A nanobody against the c-type cytochrome SoxX

The nanobody covered a patch of loops and neighbouring helices on SoxX, a c-type cytochrome involved in bacterial sulfur oxidation. Every structure and binding outcome described here was predicted by computation, and none was measured.

Target sequence: MMLKKSLVLTAVACLGLPMVSMAEEPPIEAYKAWTATKDHTIWAPLGGLKGDPAKGRKLAIASAKGNCLACHELPIPEEGFHGEVGPNLSGLASRYTEGEIRMRIVDIQVLNPASLMPPMYKNPAELKNVAKKYVGRTILTAQEVEDVVAYLMTLK

Starting nanobody: QVQLVESGGGLVQAGGSLRLSCAASGFTFKPYLFAWYRQAPGKEREWVAAIMRFSPFSRYADSVKGRFTISRDNAKNTVYLQMNSLKPEDTAVYYCNVWTYDGGGPEKDYWGQGTQVTVSA

Predicted starting complex, target first:
């Protein structure tokens, strides 16, 4: 009697092992529509959101998010690799306004169709052949765009 | 000063091929992006292809994918556009475009004078 009860408890314990979650898909964020001026400036923050420059700095480093260092030099001396494929972003806020920077992060290909810089906030309805986890999604959320913009605005 | 000189345009029958060249010289700061644009009569200038100077990455407009190939020779500061399976719709003036950053100001681009491509039916 006791041996079969112990085996059942052992089997229940084995069945209690958590399945490895293969995919955690966060809720799809509604796209925050924006308007640019004729001179390609998005002066209003996406969704009225306020950016956090410290979070933006981390996002610029994060390879799964901004990944700016893959192509750009930045004043981030603790990171050993800075790509030089794109322009150096030091002093960026002395060269461009916040709205001009936001436009470039959202979709630089509106300004420069030849750019190979990925649009970080492309409307998902305009995308084709996306990986399943990106269906309905942007590379950065609207908050993450504003965080990166806030960080870049510190580069004088 | 930066100069961009396109060559290789001409008249060709539909289905034919042309190879455009753009020789770049005189830039103070290293360029990072080369592009081809075209402008047909009565139309706005449109982007055709782009390639990065220091990376194999290239992009093409949908209308030319599979028919056009952009390439570069960095030792000669020259970019090429191989145009195969040409169509009458490809008739345009083709312009070379180069982007650089100015070290202390906004990034800036430069344009060549263009080369005419005419594709007859």
């Amino acid at each position: 009697m006791m041996l079969k009860k112990s085996l059942v408890l052992t089997a229940v314990a084995c069945l209690g092992l958590p399945m490895v979650s293969m995919a955690e898909e966060p809720p799809i964020e509604a796209y925050k529509a924006w308007t640019a001026t004729k001179d390609h400036t998005i002066w209003a923050p996406l969704g009225g959101l306020k950016g956090d420059p410290a979070k933006g700095r981390k996002l610029a480093i994060a390879s799964a998010k901004g990944n700016c260092l893959a192509c750009h030099e930045l004043p981030i001396p603790e990171e050993g690799f800075h790509g030089e494929v794109g322009p150096n972003l030091s002093g960026l806020a002395s060269r461009y306004t916040e709205g001009e920077i936001r436009m470039r992060i959202v979709d630089i290909q509106v300004l420069n169709p030849a750019s190979l810089m990925p649009p970080m906030y492309k409307n998902p309805a305009e995308l084709k052949n996306v990986a399943k986890k990106y269906v309905g999604r942007t590379i950065l959320t609207a908050q993450e765009v504003e965080d990166v913009v806030a960080y870049l605005m510190t580069l004088k | 000063q930066v100069q961009l000189v396109e060559s290789g345009g001409g008249l060709v029958q539909a289905g034919g091929s042309l190879r455009l060249s753009c020789a770049a010289s005189g830039f103070t700061f290293k360029p990072y992006l080369f592009a081809w644009y075209r402008q047909a009569p009565g139309k706005e200038r449109e982007w055709v292809a782009a390639i990065m100077r220091f990376s194999p990455f290239s992009r093409y407009a949908d209308s030319v994918k599979g028919r056009f190939t952009i390439s570069r020779d960095n030792a000669k500061n020259t970019v090429y556009l191989q145009m195969n399976s040409l169509k009458p719709e490809d008739t345009a003036v083709y312009y070379c475009n180069v982007w650089t950053y100015d070290g202390g100001g906004p990034e800036k681009d430069y344009w060549g004078q263009g080369t005419q491509v005419t594709v007859s039916a």

Residues were numbered sequentially along each chain, without an antibody numbering scheme. All substitutions were in the nanobody, and each mutant was made from the best design so far.

The first mutant combined K30H and A35F in CDR1 with P106Y in CDR3, and predicted affinity fell sharply. P106 had rested against target Y96, while K30 and A35 had only grazed target E84 and A114, respectively. The mutant could not be placed reliably, so its contacts offered no explanation.

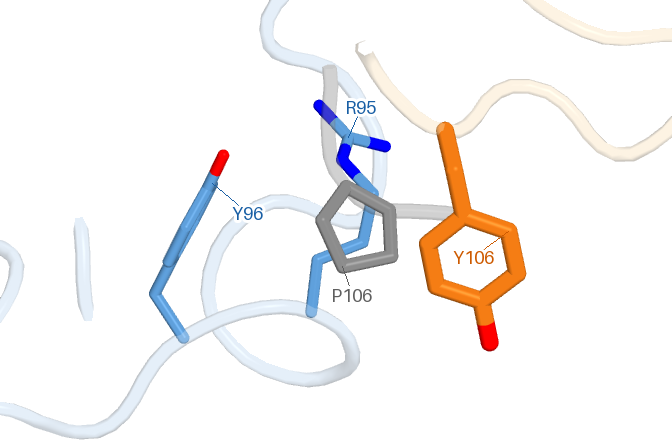
P106Y is overlaid on the earlier pose near target R95 and Y96, with the old side chain gray, the new one orange and target residues blue. Dashes in these pictures mark polar contacts in a single prediction; the description keeps to bonds found in a majority of the models.

With S58L and R59K in CDR2, plus P106S, the predicted effect was negative. Lysine kept the arginine's hydrogen bonds to the backbone of target P113 and S115, and position 58 stayed peripheral. Serine, however, gave up proline's packing against target Y96, a plausible cause that was not tested alone.

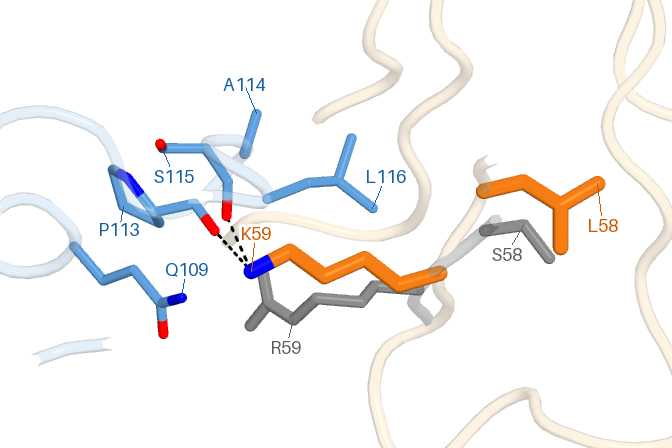
R59K and S58L are shown with target Q109 and P113 through L116.

L33I, in CDR1, lowered predicted affinity. Leucine had sat against target A114, whereas isoleucine only brushed that loop, perhaps because branching nearer the backbone fitted less well. Nanobody Y101 also traded its contact with target G86 for packing and a hydrogen bond with target R95.

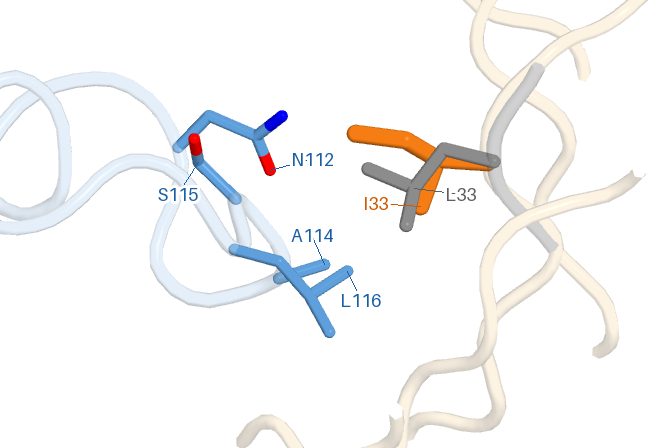
L33I is shown with target N112, A114, S115 and L116.

P56G and F57R in CDR2 came together with P106Y, and predicted affinity fell. The CDR2 positions had little or no target contact before or after. Tyrosine leaned on target R95 where proline had met Y96, again suggesting that the Y96 contact mattered, though glycine might also have loosened CDR2.

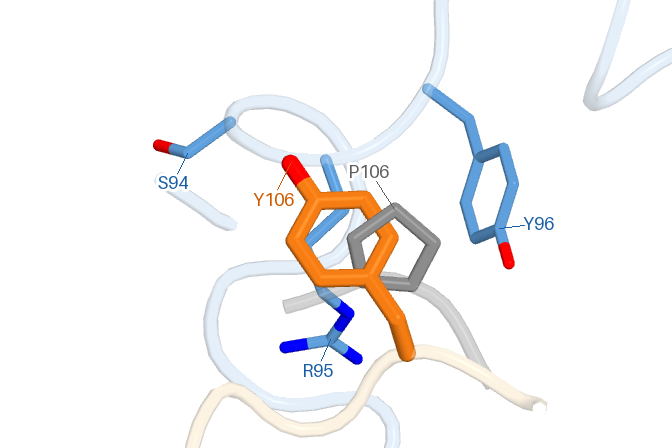
P106Y is shown with target S94, R95 and Y96.

M52L, in CDR2, raised predicted affinity and gave the new best design so far. Both side chains lay against target V85 and L116, but the less flexible leucine may have suited this hydrophobic pair better. Nanobody framework residue Y37 also gained contact with target A114, joining the nanobody's L33, W47 and A50 around that small side chain.

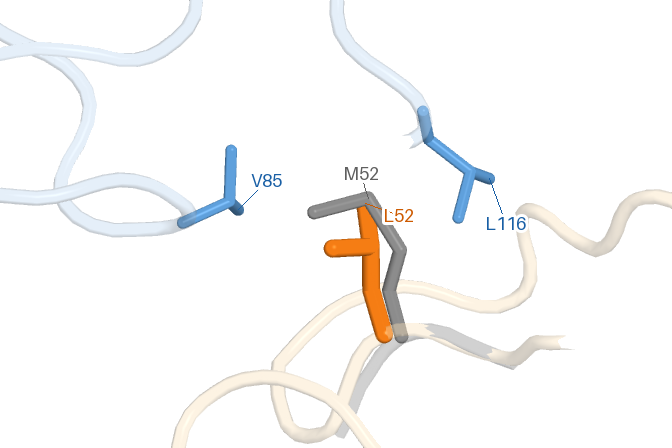
M52L is shown with target V85 and L116.

For F57L, R59A and G105I, the predicted effect was strongly negative, and no dependable binding pose emerged. R59 had lain along target L116 and hydrogen-bonded to target Q109 and the backbone of P113 and S115. Alanine's side chain could supply none of those bonds, making it the likeliest cause, since F57 and G105 had been marginal.

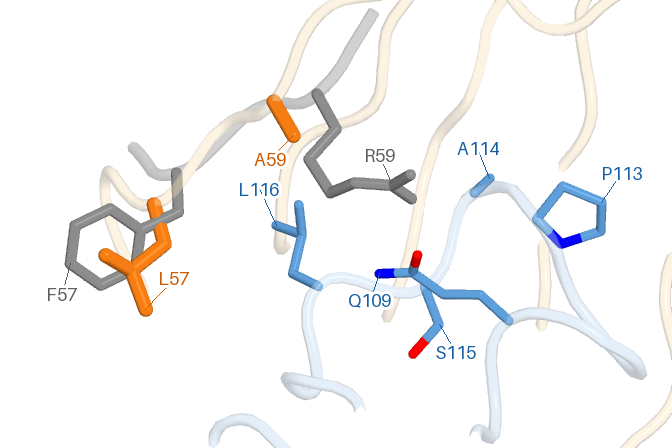
R59A and F57L are shown with target Q109 and P113 through L116.

Combining L52V, Y101I and P106L reduced predicted affinity. Valine still met target V85 and L116, isoleucine still met target P87, and leucine reached target R95 as well as Y96. The backbone of nanobody G105 even gained a hydrogen bond to target R95. These contacts did not explain the decline.

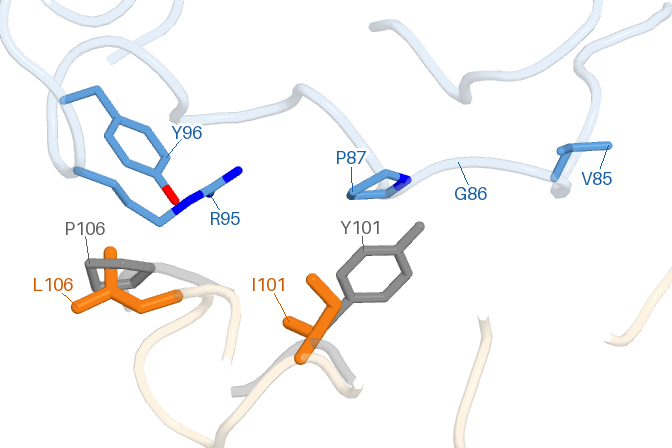
Y101I and P106L are shown with target V85 through P87, R95 and Y96.

After S58N, Y101P and G105E, predicted affinity dropped steeply. The ring of Y101 had rested on target P87, a commonly favorable pairing, but proline hardly reached it, and E105 found no stable partner. Nanobody E107 lost its backbone hydrogen bond to target Y96, suggesting that CDR3 had been distorted. Nanobody Y37 left target A114 to bond with N112, and nanobody Y32 met target G86, without making up the loss.

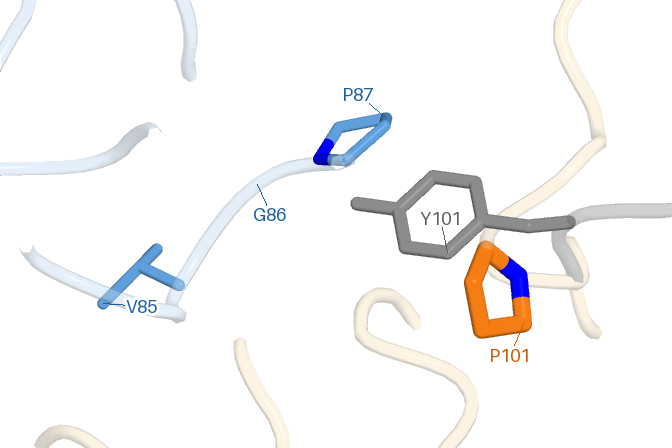
Y101P is shown with target V85, G86 and P87.

W99S, in CDR3, had a negative predicted effect. The broad tryptophan ring had covered target N112, which serine only skimmed. The backbone bond from nanobody E107 to target Y96 also disappeared, so tryptophan may have supported the shape of CDR3 too.

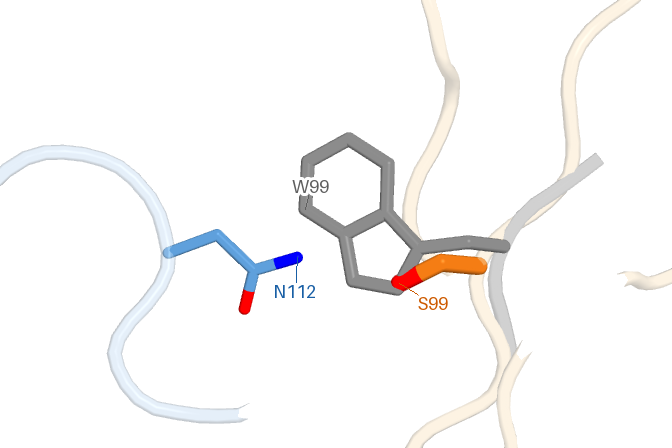
W99S is shown with target N112.

R59Y alone brought a large fall in predicted affinity and left the binding pose uncertain. Tyrosine probably could not reproduce arginine's reach and multiple hydrogen-bond donors, which had engaged target Q109, P113 and S115. This single substitution isolated the importance of position 59.

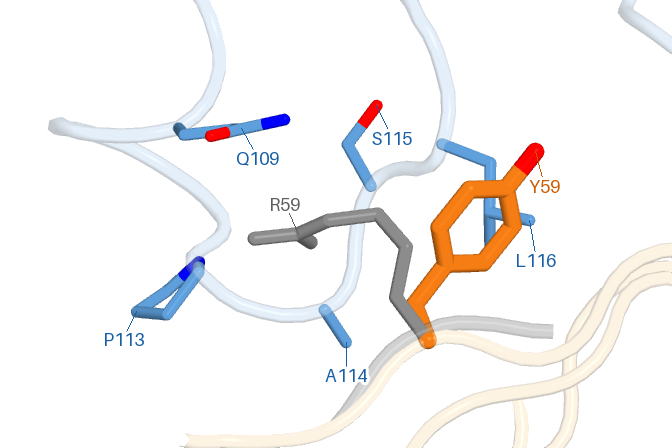
R59Y is overlaid on the earlier pose near target Q109 and P113 through L116.

When L33F, S58G and R59P were combined, the predicted effect was strongly negative, with no trustworthy model of the complex. Proline lacked the donors that R59 had offered the target backbone, and phenylalanine may have been too bulky beside target A114. Their contributions could not be separated.

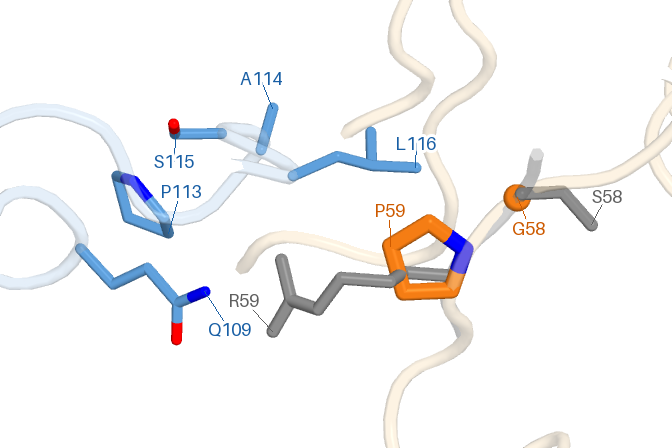
R59P and S58G are overlaid on the earlier pose near target Q109 and P113 through L116.

Y32R, F57D and Y101R sent predicted affinity far down, and the nanobody's placement became unreliable. Y32 and F57 had only brushed target V85 and L116, respectively. Losing the Y101 ring against target P87 may have hurt, as may putting new charges beside nonpolar residues.

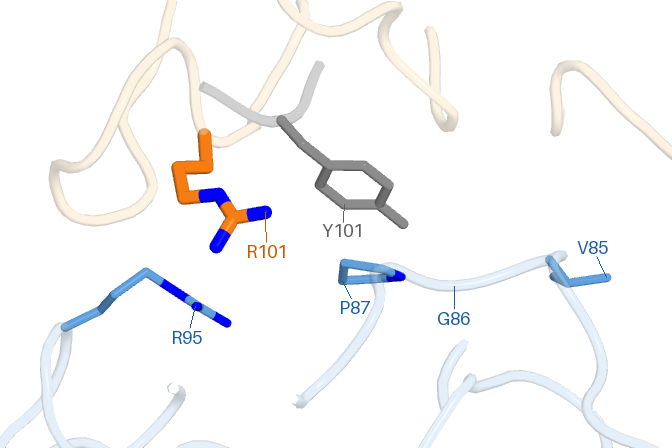
Y101R is shown with target V85, G86, P87 and R95.

With F57L, S58T and P106R, predicted affinity rose, and all three were carried forward. Arginine kept the packing against target Y96 while adding a hydrogen bond to the backbone of target R95 and a salt bridge with target E100. It came near the like charge of target R104, but nanobody E107 formed a salt bridge with that residue. Positions 57 and 58 still only grazed target L116, so R106 was a plausible source of the gain, though it was never tested alone.

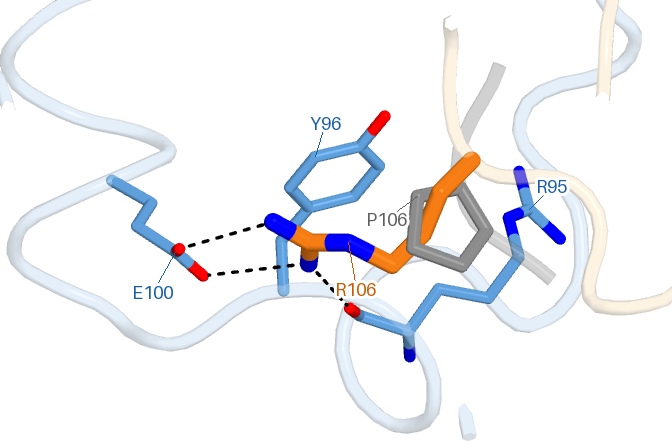
P106R is shown with target R95, Y96 and E100.

K30R left predicted affinity essentially unchanged and was not kept. Neither side chain made lasting contact with the target, and the positive charge was preserved.

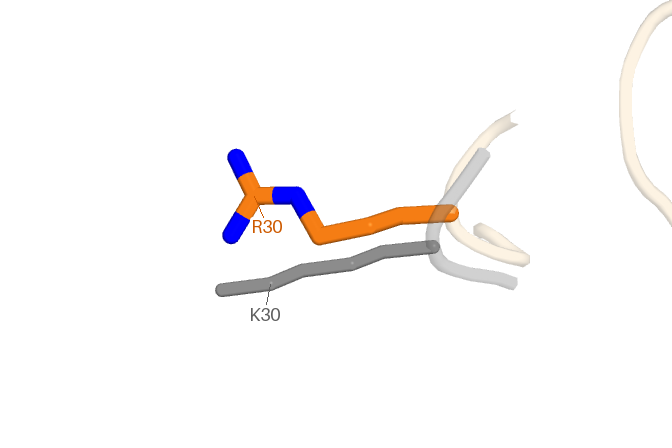
K30R is shown with no target residue near enough to draw.

R53V and F54R in CDR2, together with D109E in CDR3, had a positive predicted effect, and this mutant became the best design so far. F54 had scarcely reached target V85. Arginine lay along target E84 and V85, forming a salt bridge with E84 and a hydrogen bond to its backbone. The close approach of like charges between nanobody R106 and target R104 also disappeared. Positions 53 and 109 had no steady contacts, so the new charge pair offered the simplest explanation, although indirect effects remained possible.

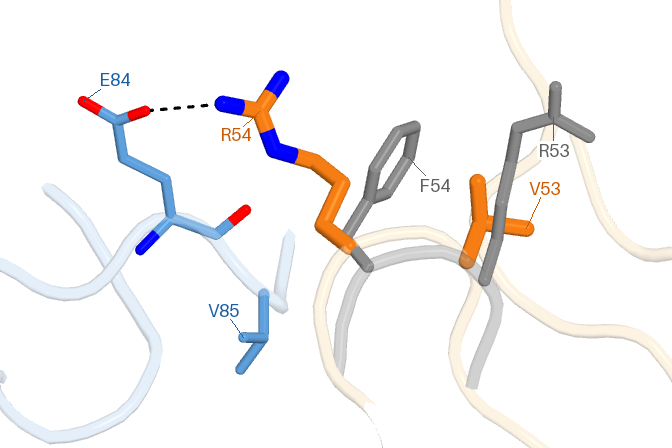
F54R and R53V are shown with target E84 and V85.

W99R made predicted affinity fall. Arginine retained the packing and hydrogen bond that tryptophan by then made with target N112. However, nanobody G105 and E107 lost their backbone bonds to target R95 and Y96, respectively, and nanobody R54 lost its packing against target E84. As with serine, removing the ring seemed to unsettle CDR3.

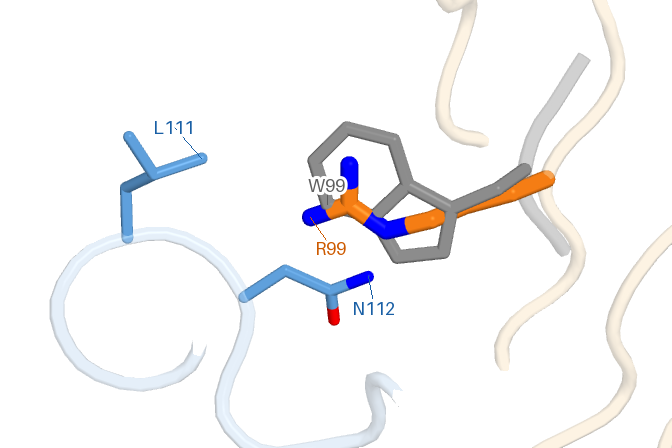
W99R is shown with target L111 and N112.

The best design overall carried M52L, R53V, F54R, F57L, S58T, P106R and D109E. Its predicted affinity was far above that of the starting nanobody, and its interface was modelled with confidence.

Final nanobody: QVQLVESGGGLVQAGGSLRLSCAASGFTFKPYLFAWYRQAPGKEREWVAAILVRSPLTRYADSVKGRFTISRDNAKNTVYLQMNSLKPEDTAVYYCNVWTYDGGGREKEYWGQGTQVTVSA

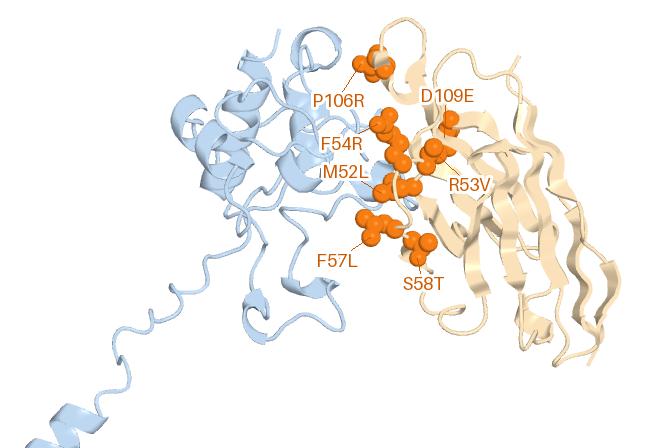
The final complex is shown with the target pale blue, the nanobody pale orange and side chains that differ from the start as orange spheres.

Overall, the predictions favored a close hydrophobic fit around the target loop from P113 to L116. Nanobody L33, Y37, W47 and A50 surrounded target A114, and leucine at 52 spanned target V85 and L116. Arginine at 59 bonded to that loop's backbone, while the aromatic nanobody residues W99 and Y101 met target N112 and P87. The favored designs also paired charges: nanobody R54 with target E84, R106 with target E100, and E107 with target R104, with CDR3 held against target R95 and Y96. The predictions argued against replacing nanobody R59 or W99 and against isoleucine at 33. Less directly, through combined substitutions, they also discouraged removing the ring at 101 or letting position 106 lose contact with target Y96.